Reading a nanobody interface one swap at a time

The surface this nanobody covers on its target, the UPF0102 protein LBMAG06_06950 from an actinomycete, is mostly helix: a greasy strip of valine, alanine and methionine with a tryptophan beside it. Arginines and an aspartate add charge around that strip, and loops carrying a serine, a glycine and another valine complete the site. Nobody has measured binding here; the structures and the effects of every swap are computed by a structure prediction model.

Target sequence: MTAHERAVVRMARARWAEDLVASTYQRDGYEIIARNWHCREGELDIVAVLQEARVKTIVVVEVRARASNYFGSALESVTPAKQKKLRSAAKKFLAKQSINYSAVRFDVASVMGVKIEIVRDAF
Starting nanobody: QVQLQESGGGLVQSGGSLRLSCAASRNISEFFPLGWYRQAPGNQRELVASIFVGDPPSYVDSVKGRFTISRDIAENTVYLQMNSLNPEDTAVYYCKGHILIDGDFKNYWGKGTQVTVSS

Predicted structure:
């Protein structure tokens, strides 16, 4: 497999993983309000909303796509520097929204094949 | 035009077997990945099995050991062999693929094929 073919496979795996995670959150009662949102500060893979009675939680989901031979945990793959970028991008995203919310939560989802590992409130 | 077309569904008694086929209008080696989904009445579509280049096939726990995904490049077809079927497997089964066309990754679904497992 050439370097170009490996890059295409990585991109395809990332898109597959993102679609799978978004569908999982929707089945769990979340509303997806943004995907692949970019700003100067960083990027957000999925932004979802969960309404529980009077509590509205904004959930930013970082999606990590893994090949079948990966052995690291989902949380370990999101460095402190990446966490800071995600927080900054989320702040900018929410500043542009007309949404009242009670909390912001950051989740990490790791996808390997059909398996999803979600660490809720990961950082 | 990219098309995926499923076949092989039907009615089968519990404990029986079926083989689903997904024929592609493009070379199946162009898809990253190819997968099977199912949708029972009143439910959302759920992923059942996937085959990704460079990885072994992957299955959800409820079908492991009973279902086998495979592909035949010469026949341009992806298969789902379903053994030891039970009524909980009743659903419309869909083939889905991701393909790179003109620099964009695009998703394609088949039309679906009904599988009904009687007790």
């Amino acid at each position: 497999m050439t370097a170009h073919e490996r890059a295409v496979v990585r991109m395809a795996r990332a898109r597959w993983a993102e679609d799978l995670v978004a569908s999982t959150y929707q089945r769990d009662g979340y509303e997806i309000i943004a995907r692949n949102w970019h700003c100067r500060e960083g990027e957000l893979d999925i932004v979802a909303v969960l309404q529980e009675a009077r509590v509205k939680t904004i959930v930013v989901v970082e999606v990590r796509a893994r090949a079948s031979n990966y052995f690291g945990s989902a949380l370990e793959s999101v460095t402190p520097a990446k966490q800071k970028k995600l927080r900054s991008a989320a702040k900018k995203f929410l500043a542009k929204q007309s949404i009242n919310y009670s909390a912001v939560r950051f989740d990490v989802a790791s996808v390997m094949g059909v398996k999803i590992e979600i660490v809720r409130d990961a950082f | 035009q990219v098309q995926l077309q499923e076949s092989g569904g039907g009615l089968v008694q519990s404990g029986g077997s079926l083989r689903l086929s997904c024929a592609a209008s493009r070379n199946i080696s162009e898809f990253f990945p190819l997968g099977w989904y199912r949708q029972a009445p009143g439910n959302q579509r759920e992923l059942v099995a996937s085959i990704f280049v460079g990885d072994p096939p992957s299955y959800v726990d409820s079908v492991k050991g009973r279902f086998t995904i495979s592909r035949d490049i010469a026949e341009n077809t992806v298969y789902l062999q379903m053994n030891s079927l039970n009524p909980e497997d009743t659903a419309v089964y869909y083939c889905k693929g991701h393909i790179l066309i003109d620099g964009d990754f695009k998703n394609y679904w088949g039309k679906g094929t009904q599988v009904t497992v009687s007790s």

Residues are numbered straight along each chain, not by an antibody scheme. In the starting model, the first binding loop (CDR1) sets Phe32 on the target's Ala12 and Pro33 on its Trp16. In the second loop (CDR2), Phe52 covers the target's Val9, Ala12 and Arg13, Asp55 forms a salt bridge with Arg13, and Ser58 sits by Gly113 and Val114. From the third loop (CDR3), Phe105 rests on the target's Met11 and Ala12, while Lys96, His98 and Asn107 all engage Asp19. This design is the first baseline; each step changes the current baseline, which moves only when a step is predicted to bind better.

The first step makes two swaps in the binder, Phe32Trp + Ser58Trp. What is the consequence for binding? Decline, by prediction, and a plain one. Phe32 had lain on the target's Ala12, and Ser58 had touched Gly113 and Val114 while its side chain hydrogen-bonded to the backbone of Val114. The model finds no reliable placement for either tryptophan. Two larger side chains may simply not fit, though the pair can't say which matters more. The baseline stands.

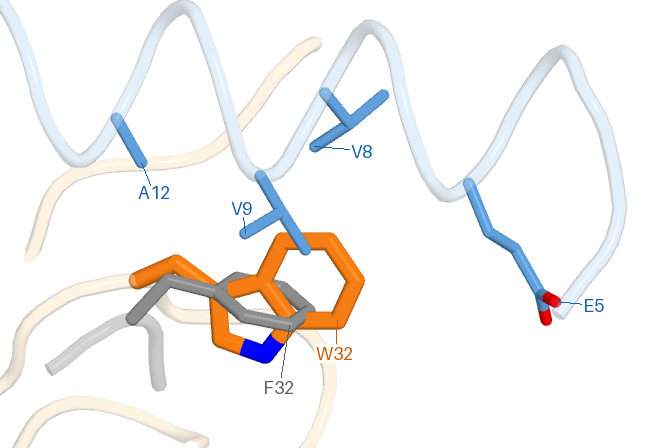
Close-up of Phe32Trp, with the old side chain gray, the new one orange and the target's Glu5, Val8, Val9 and Ala12 blue. These views use one predicted model apiece and draw its polar contacts as dashes; a bond that most other predictions lack is treated as absent in the text.

Would Pro33Tyr, in the binder's first loop, help or hurt the interaction with the target? Hurt, the model predicts, to a plain degree. Pro33 rests against the target's Trp16, and a tyrosine could in principle stack there. Instead the predicted pose becomes unreliable, perhaps because the ring is too bulky for the space. The baseline keeps its proline.

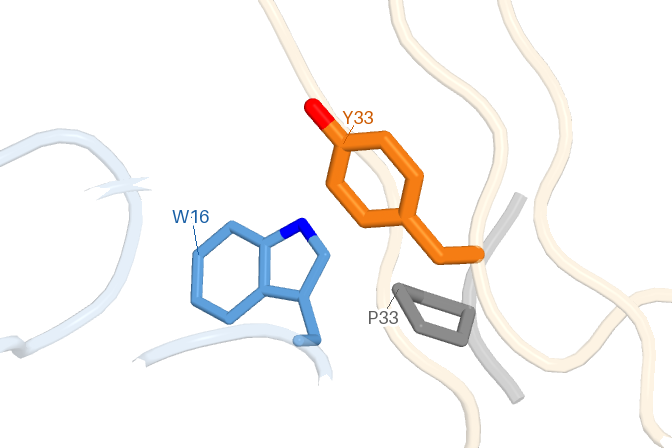
Close-up of Pro33Tyr beside the target's Trp16.

Now the same position goes the other way in size. How does Pro33Ala change binding? It is predicted to boost it, plainly. Ala33 still touches the target's Trp16, and the binder's Phe52 now reaches that tryptophan too, while His98 gives up its hydrogen bond to the target's Asp19. A smaller residue probably leaves room for Phe52 to approach. Ala33 joins the baseline.

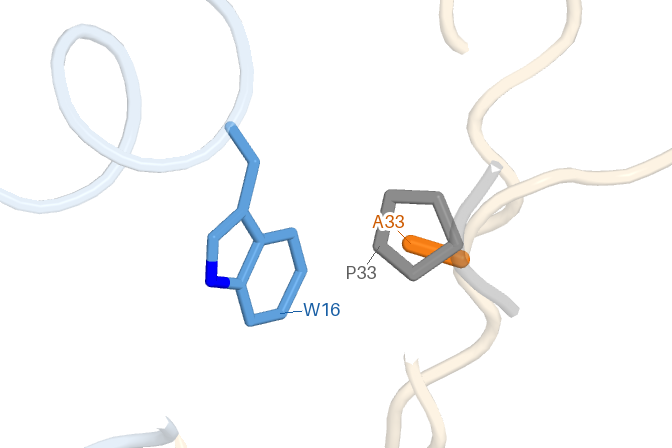
Close-up of Pro33Ala beside the target's Trp16.

Is binding preserved when the binder takes Phe32Leu + Asp55Tyr? No, it is predicted to be much reduced. Phe32 had covered the target's Ala12, and Asp55 had paired its negative charge with the target's Arg13. Neither replacement gets a trustworthy position. Tyrosine has no charge to offer that arginine, a likely part of the loss, but the swaps came together and can't be separated. The baseline is unchanged.

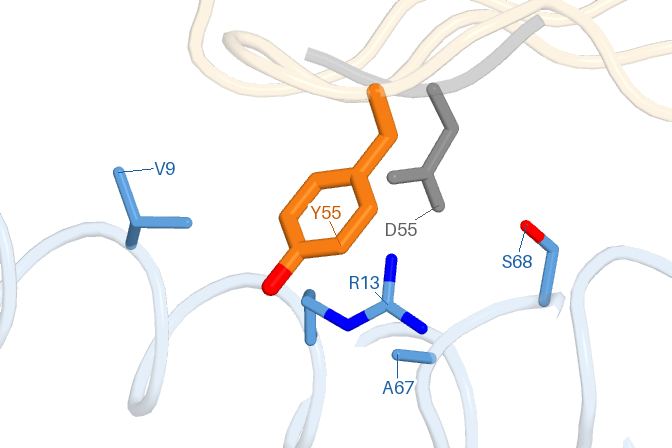
Close-up of Asp55Tyr near the target's Val9, Arg13, Ala67 and Ser68.

What happens to binding with Phe52Glu + Phe105Asp, which turns two of the binder's aromatic residues into acids? It likely goes down, and a long way. Phe52 had packed on the target's Ala12, Arg13 and Trp16, and Phe105 on its Met11, Ala12 and Arg15. Arginines nearby might seem to invite acids, yet no dependable pose emerges. The likelier cost is swapping broad greasy contact for charge. Both phenylalanines stay.

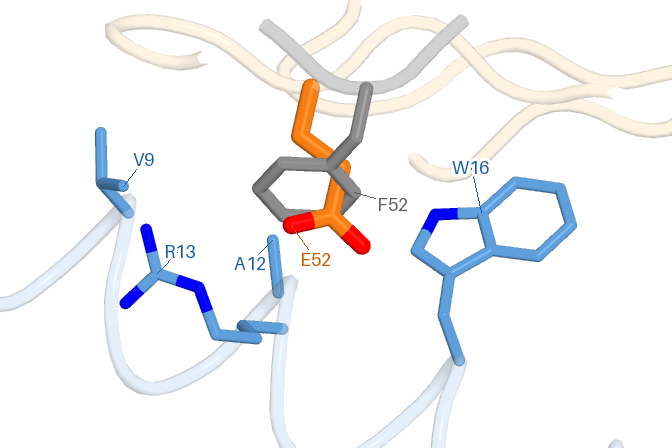
Close-up of Phe52Glu near the target's Val9, Ala12, Arg13 and Trp16.

The next step combines Ala33Phe + Asp55Met in the binder. The binding consequence? Decline, and a large one by prediction. Ala33 had touched the target's Trp16, and Asp55 had held the salt bridge with Arg13. The model is unsure where the new side chains go. Methionine can't replace the lost charge, which may be part of the trouble, though phenylalanine's bulk is changed at the same time. The baseline holds.

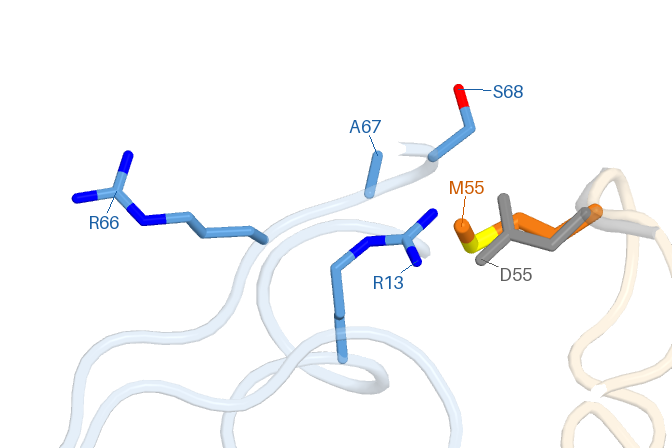
Close-up of Asp55Met, laid onto the earlier design's pose, near the target's Arg13, Arg66, Ala67 and Ser68.

Would Ser58Asp, at the end of the binder's second loop, help or hurt? Hurt, and badly, according to the prediction. Serine is small and neutral, touching the target's Gly113 and Val114 and hydrogen-bonding to the backbone of Val114. With aspartate, the model gives no pose worth reading for contacts. A full negative charge beside a greasy valine may be costly. Ser58 remains.

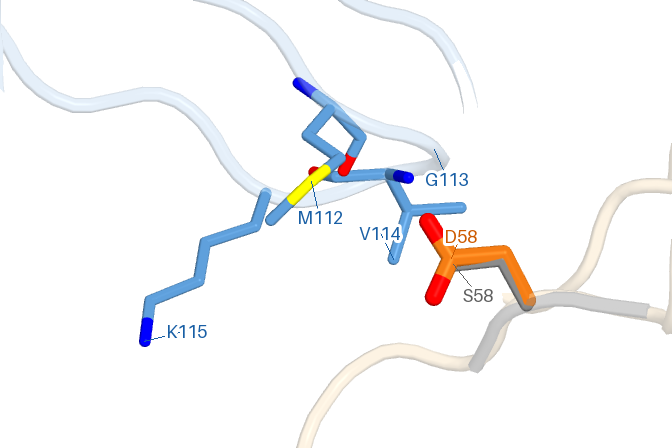
Close-up of Ser58Asp, laid onto the earlier design's pose, near the target's Met112, Gly113, Val114 and Lys115.

Phe52 returns, this time alone and with a greasy replacement. How does Phe52Leu change binding? It is predicted to erode it severely. Phenylalanine had spanned the target's Ala12, Arg13 and Trp16; leucine's placement can't be trusted. Since leucine is also greasy, the likely loss is the flat aromatic ring and its reach. The baseline stays put.

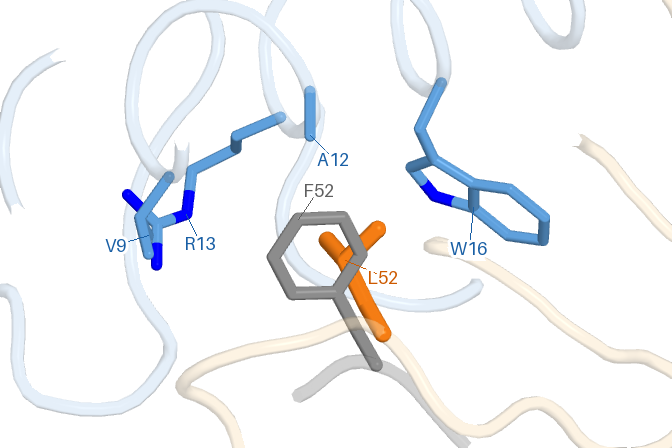
Close-up of Phe52Leu near the target's Val9, Ala12, Arg13 and Trp16.

Is binding preserved with Phe32Trp + Phe105Leu, one swap in the binder's first loop and one in its third? No, it is predicted to be strongly reduced. The baseline has Phe32 on the target's Ala12 and Phe105 across its Met11, Ala12 and Arg15. The new pair yields no firm pose. Changing both sizes may upset the fit, but neither swap can be blamed alone. Both phenylalanines are kept.

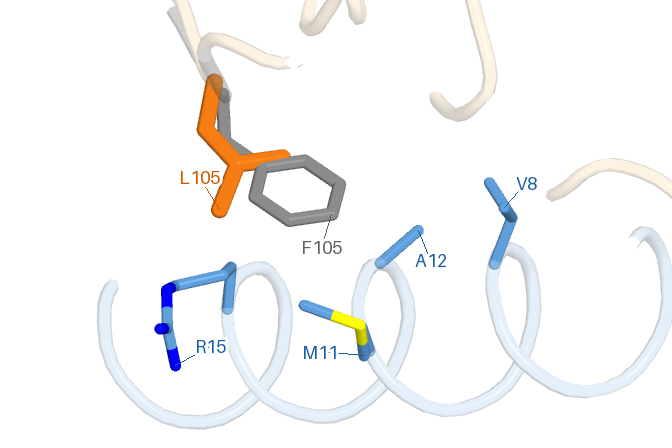
Close-up of Phe105Leu, laid onto the earlier design's pose, near the target's Val8, Met11, Ala12 and Arg15.

What happens to binding with Ile28Val, a first-loop swap at a residue that has no steady contact with the target? It likely goes up, and by a large margin. Val28 doesn't touch the target either. Elsewhere, though, the binder's Phe32 now also covers the target's Val8 and Val9, and Lys96 packs on Trp16, while Phe105 loses Arg15. The slightly smaller side chain may let the loop settle differently. Val28 joins Ala33 in the baseline.

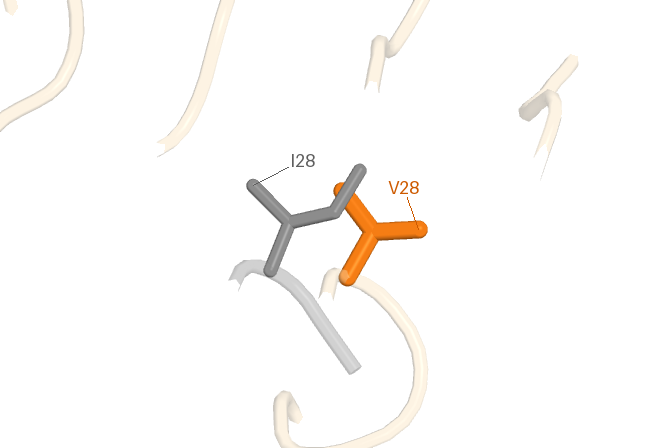
Close-up of Ile28Val, where no target residue is close enough to be drawn.

With Phe32 now covering more, the next step is Phe32Leu alone. The consequence? Decline, a plain one by prediction. Leu32 keeps the target's Val8 and Ala12 but loses Val9. The binder's Leu47 gains contact with the target's Trp16, and Lys96 gains a salt bridge with Asp19, yet these don't make up the difference. Leucine probably covers less of the greasy strip than the ring does. Phe32 stays.

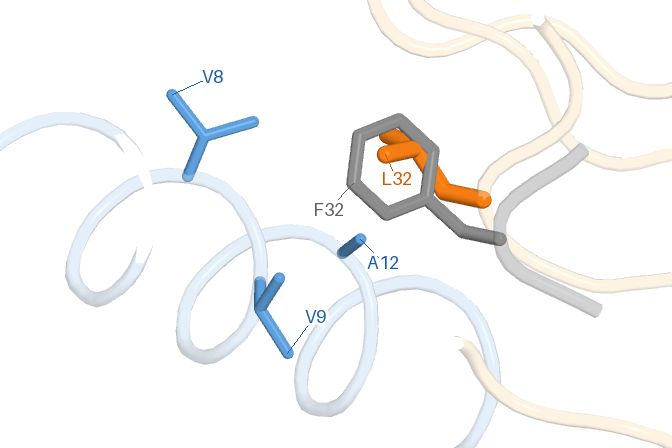
Close-up of Phe32Leu near the target's Val8, Val9 and Ala12.

Would Ala33Arg + His98Phe help or hurt the interaction? Hurt, and heavily, the model predicts. Arg33 still packs on the target's Trp16, and Phe98 still covers Ala12, Arg15 and Trp16. What goes is the hydrogen bond from the His98 side chain to the backbone of the target's Ala12, along with the contacts that the binder's Phe52 and Lys96 made with Trp16. Arginine's bulk may push those neighbors away, but the two swaps can't be told apart. The baseline stands.

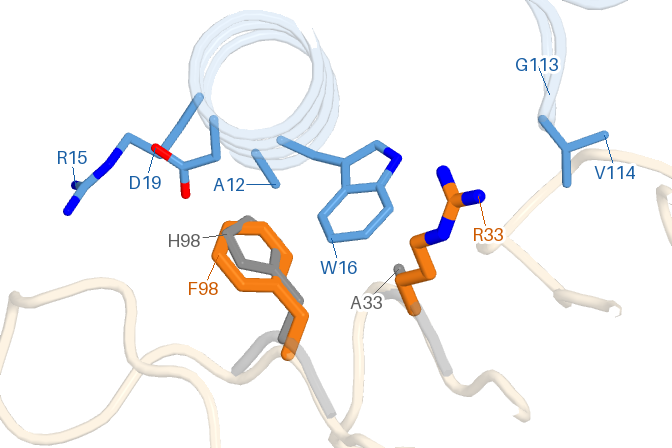
Close-up of Ala33Arg + His98Phe near the target's Ala12, Arg15, Trp16, Asp19, Gly113 and Val114.

Ser58Asp comes back, now tested on the improved baseline. How does it change binding this time? It is again predicted to erode it greatly. Here the pose can be read, and Asp58 keeps everything the serine had: the target's Gly113 and Val114, and the hydrogen bond to Val114's backbone. The contacts therefore don't explain the drop. Serine remains.

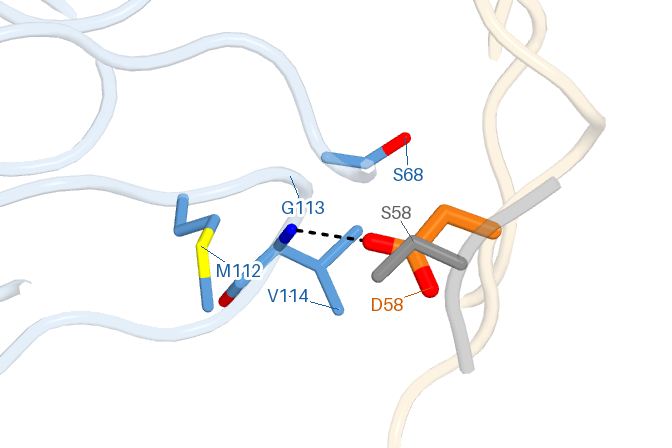
Close-up of Ser58Asp near the target's Ser68, Met112, Gly113 and Val114.

Is binding preserved with Leu34Phe + Asp104Glu, in the binder's first and third loops? Preserved and improved, by prediction, to a plain degree. Neither original residue touches the target steadily. Phe34 makes only a marginal contact with the target's Trp16, and Glu104 makes none, but the binder's Phe105 recovers its contact with Arg15. The effect may come through loop shape, and the credit can't be divided. Both swaps enter the baseline.

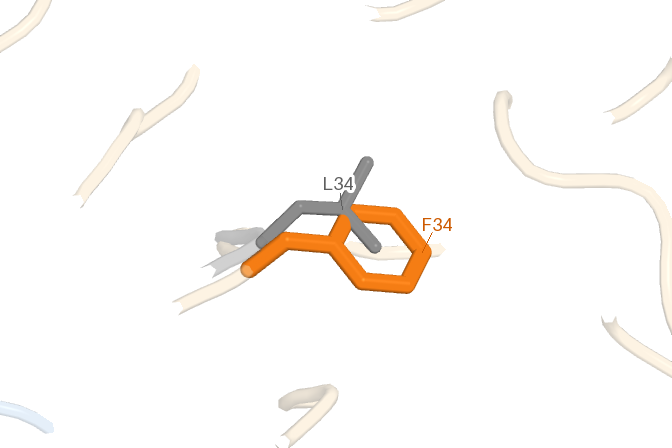
Close-up of Leu34Phe, where no target residue is close enough to be drawn.

What happens to binding with Phe32Lys, which puts a positive charge in the middle of the greasy strip? It likely goes down, plainly. Lys32 keeps only the target's Ala12, losing Val8 and Val9. A charged, flexible chain is probably a poor match for those valines. The baseline keeps Phe32, and here the steps end.

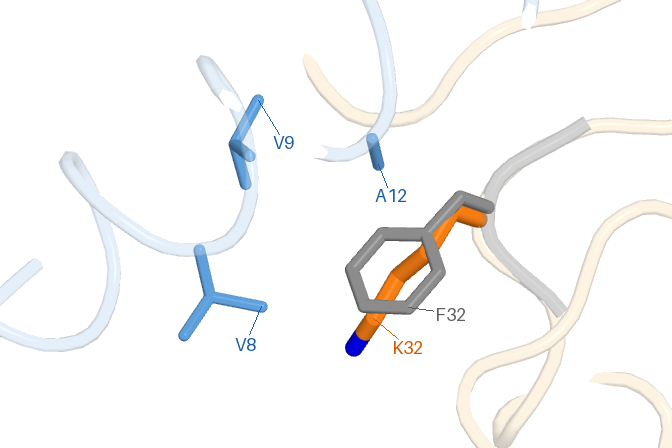
Close-up of Phe32Lys near the target's Val8, Val9 and Ala12.

The best design is therefore the one with Pro33Ala, Ile28Val and Leu34Phe + Asp104Glu, predicted to bind far better than the start.

Final nanobody: QVQLQESGGGLVQSGGSLRLSCAASRNVSEFFAFGWYRQAPGNQRELVASIFVGDPPSYVDSVKGRFTISRDIAENTVYLQMNSLNPEDTAVYYCKGHILIDGEFKNYWGKGTQVTVSS

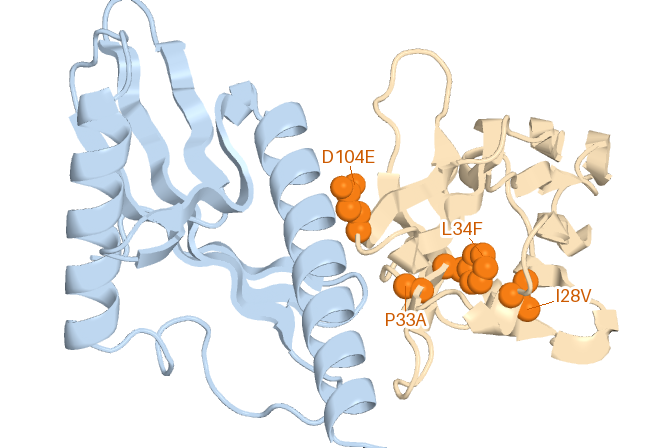
The whole final complex, with the target pale blue, the binder pale orange and the side chains that differ from the start shown as orange spheres.

What does this target want from a binder? The predictions favor phenylalanine at 32, over the target's Val8, Val9 and Ala12: leucine and lysine each fall short alone, and tryptophan fails in both pairs that include it. They favor phenylalanine at 52 too, where even leucine costs a lot. Phe105 looks similar, but it was only ever changed alongside another residue. Position 33, against the target's Trp16, favors small alanine over proline or tyrosine; phenylalanine and arginine also do poorly there, though only in pairs. Position 58 favors small, neutral serine, and aspartate is best avoided. Keeping Asp55 opposite the target's Arg13 and His98 near its Ala12 seems prudent, with less certainty, since both were changed only in pairs. Finally, residues that hardly touch the target deserve attention: valine at 28 is favored, as is the pair Phe34 and Glu104, perhaps because they help the loops that do the touching.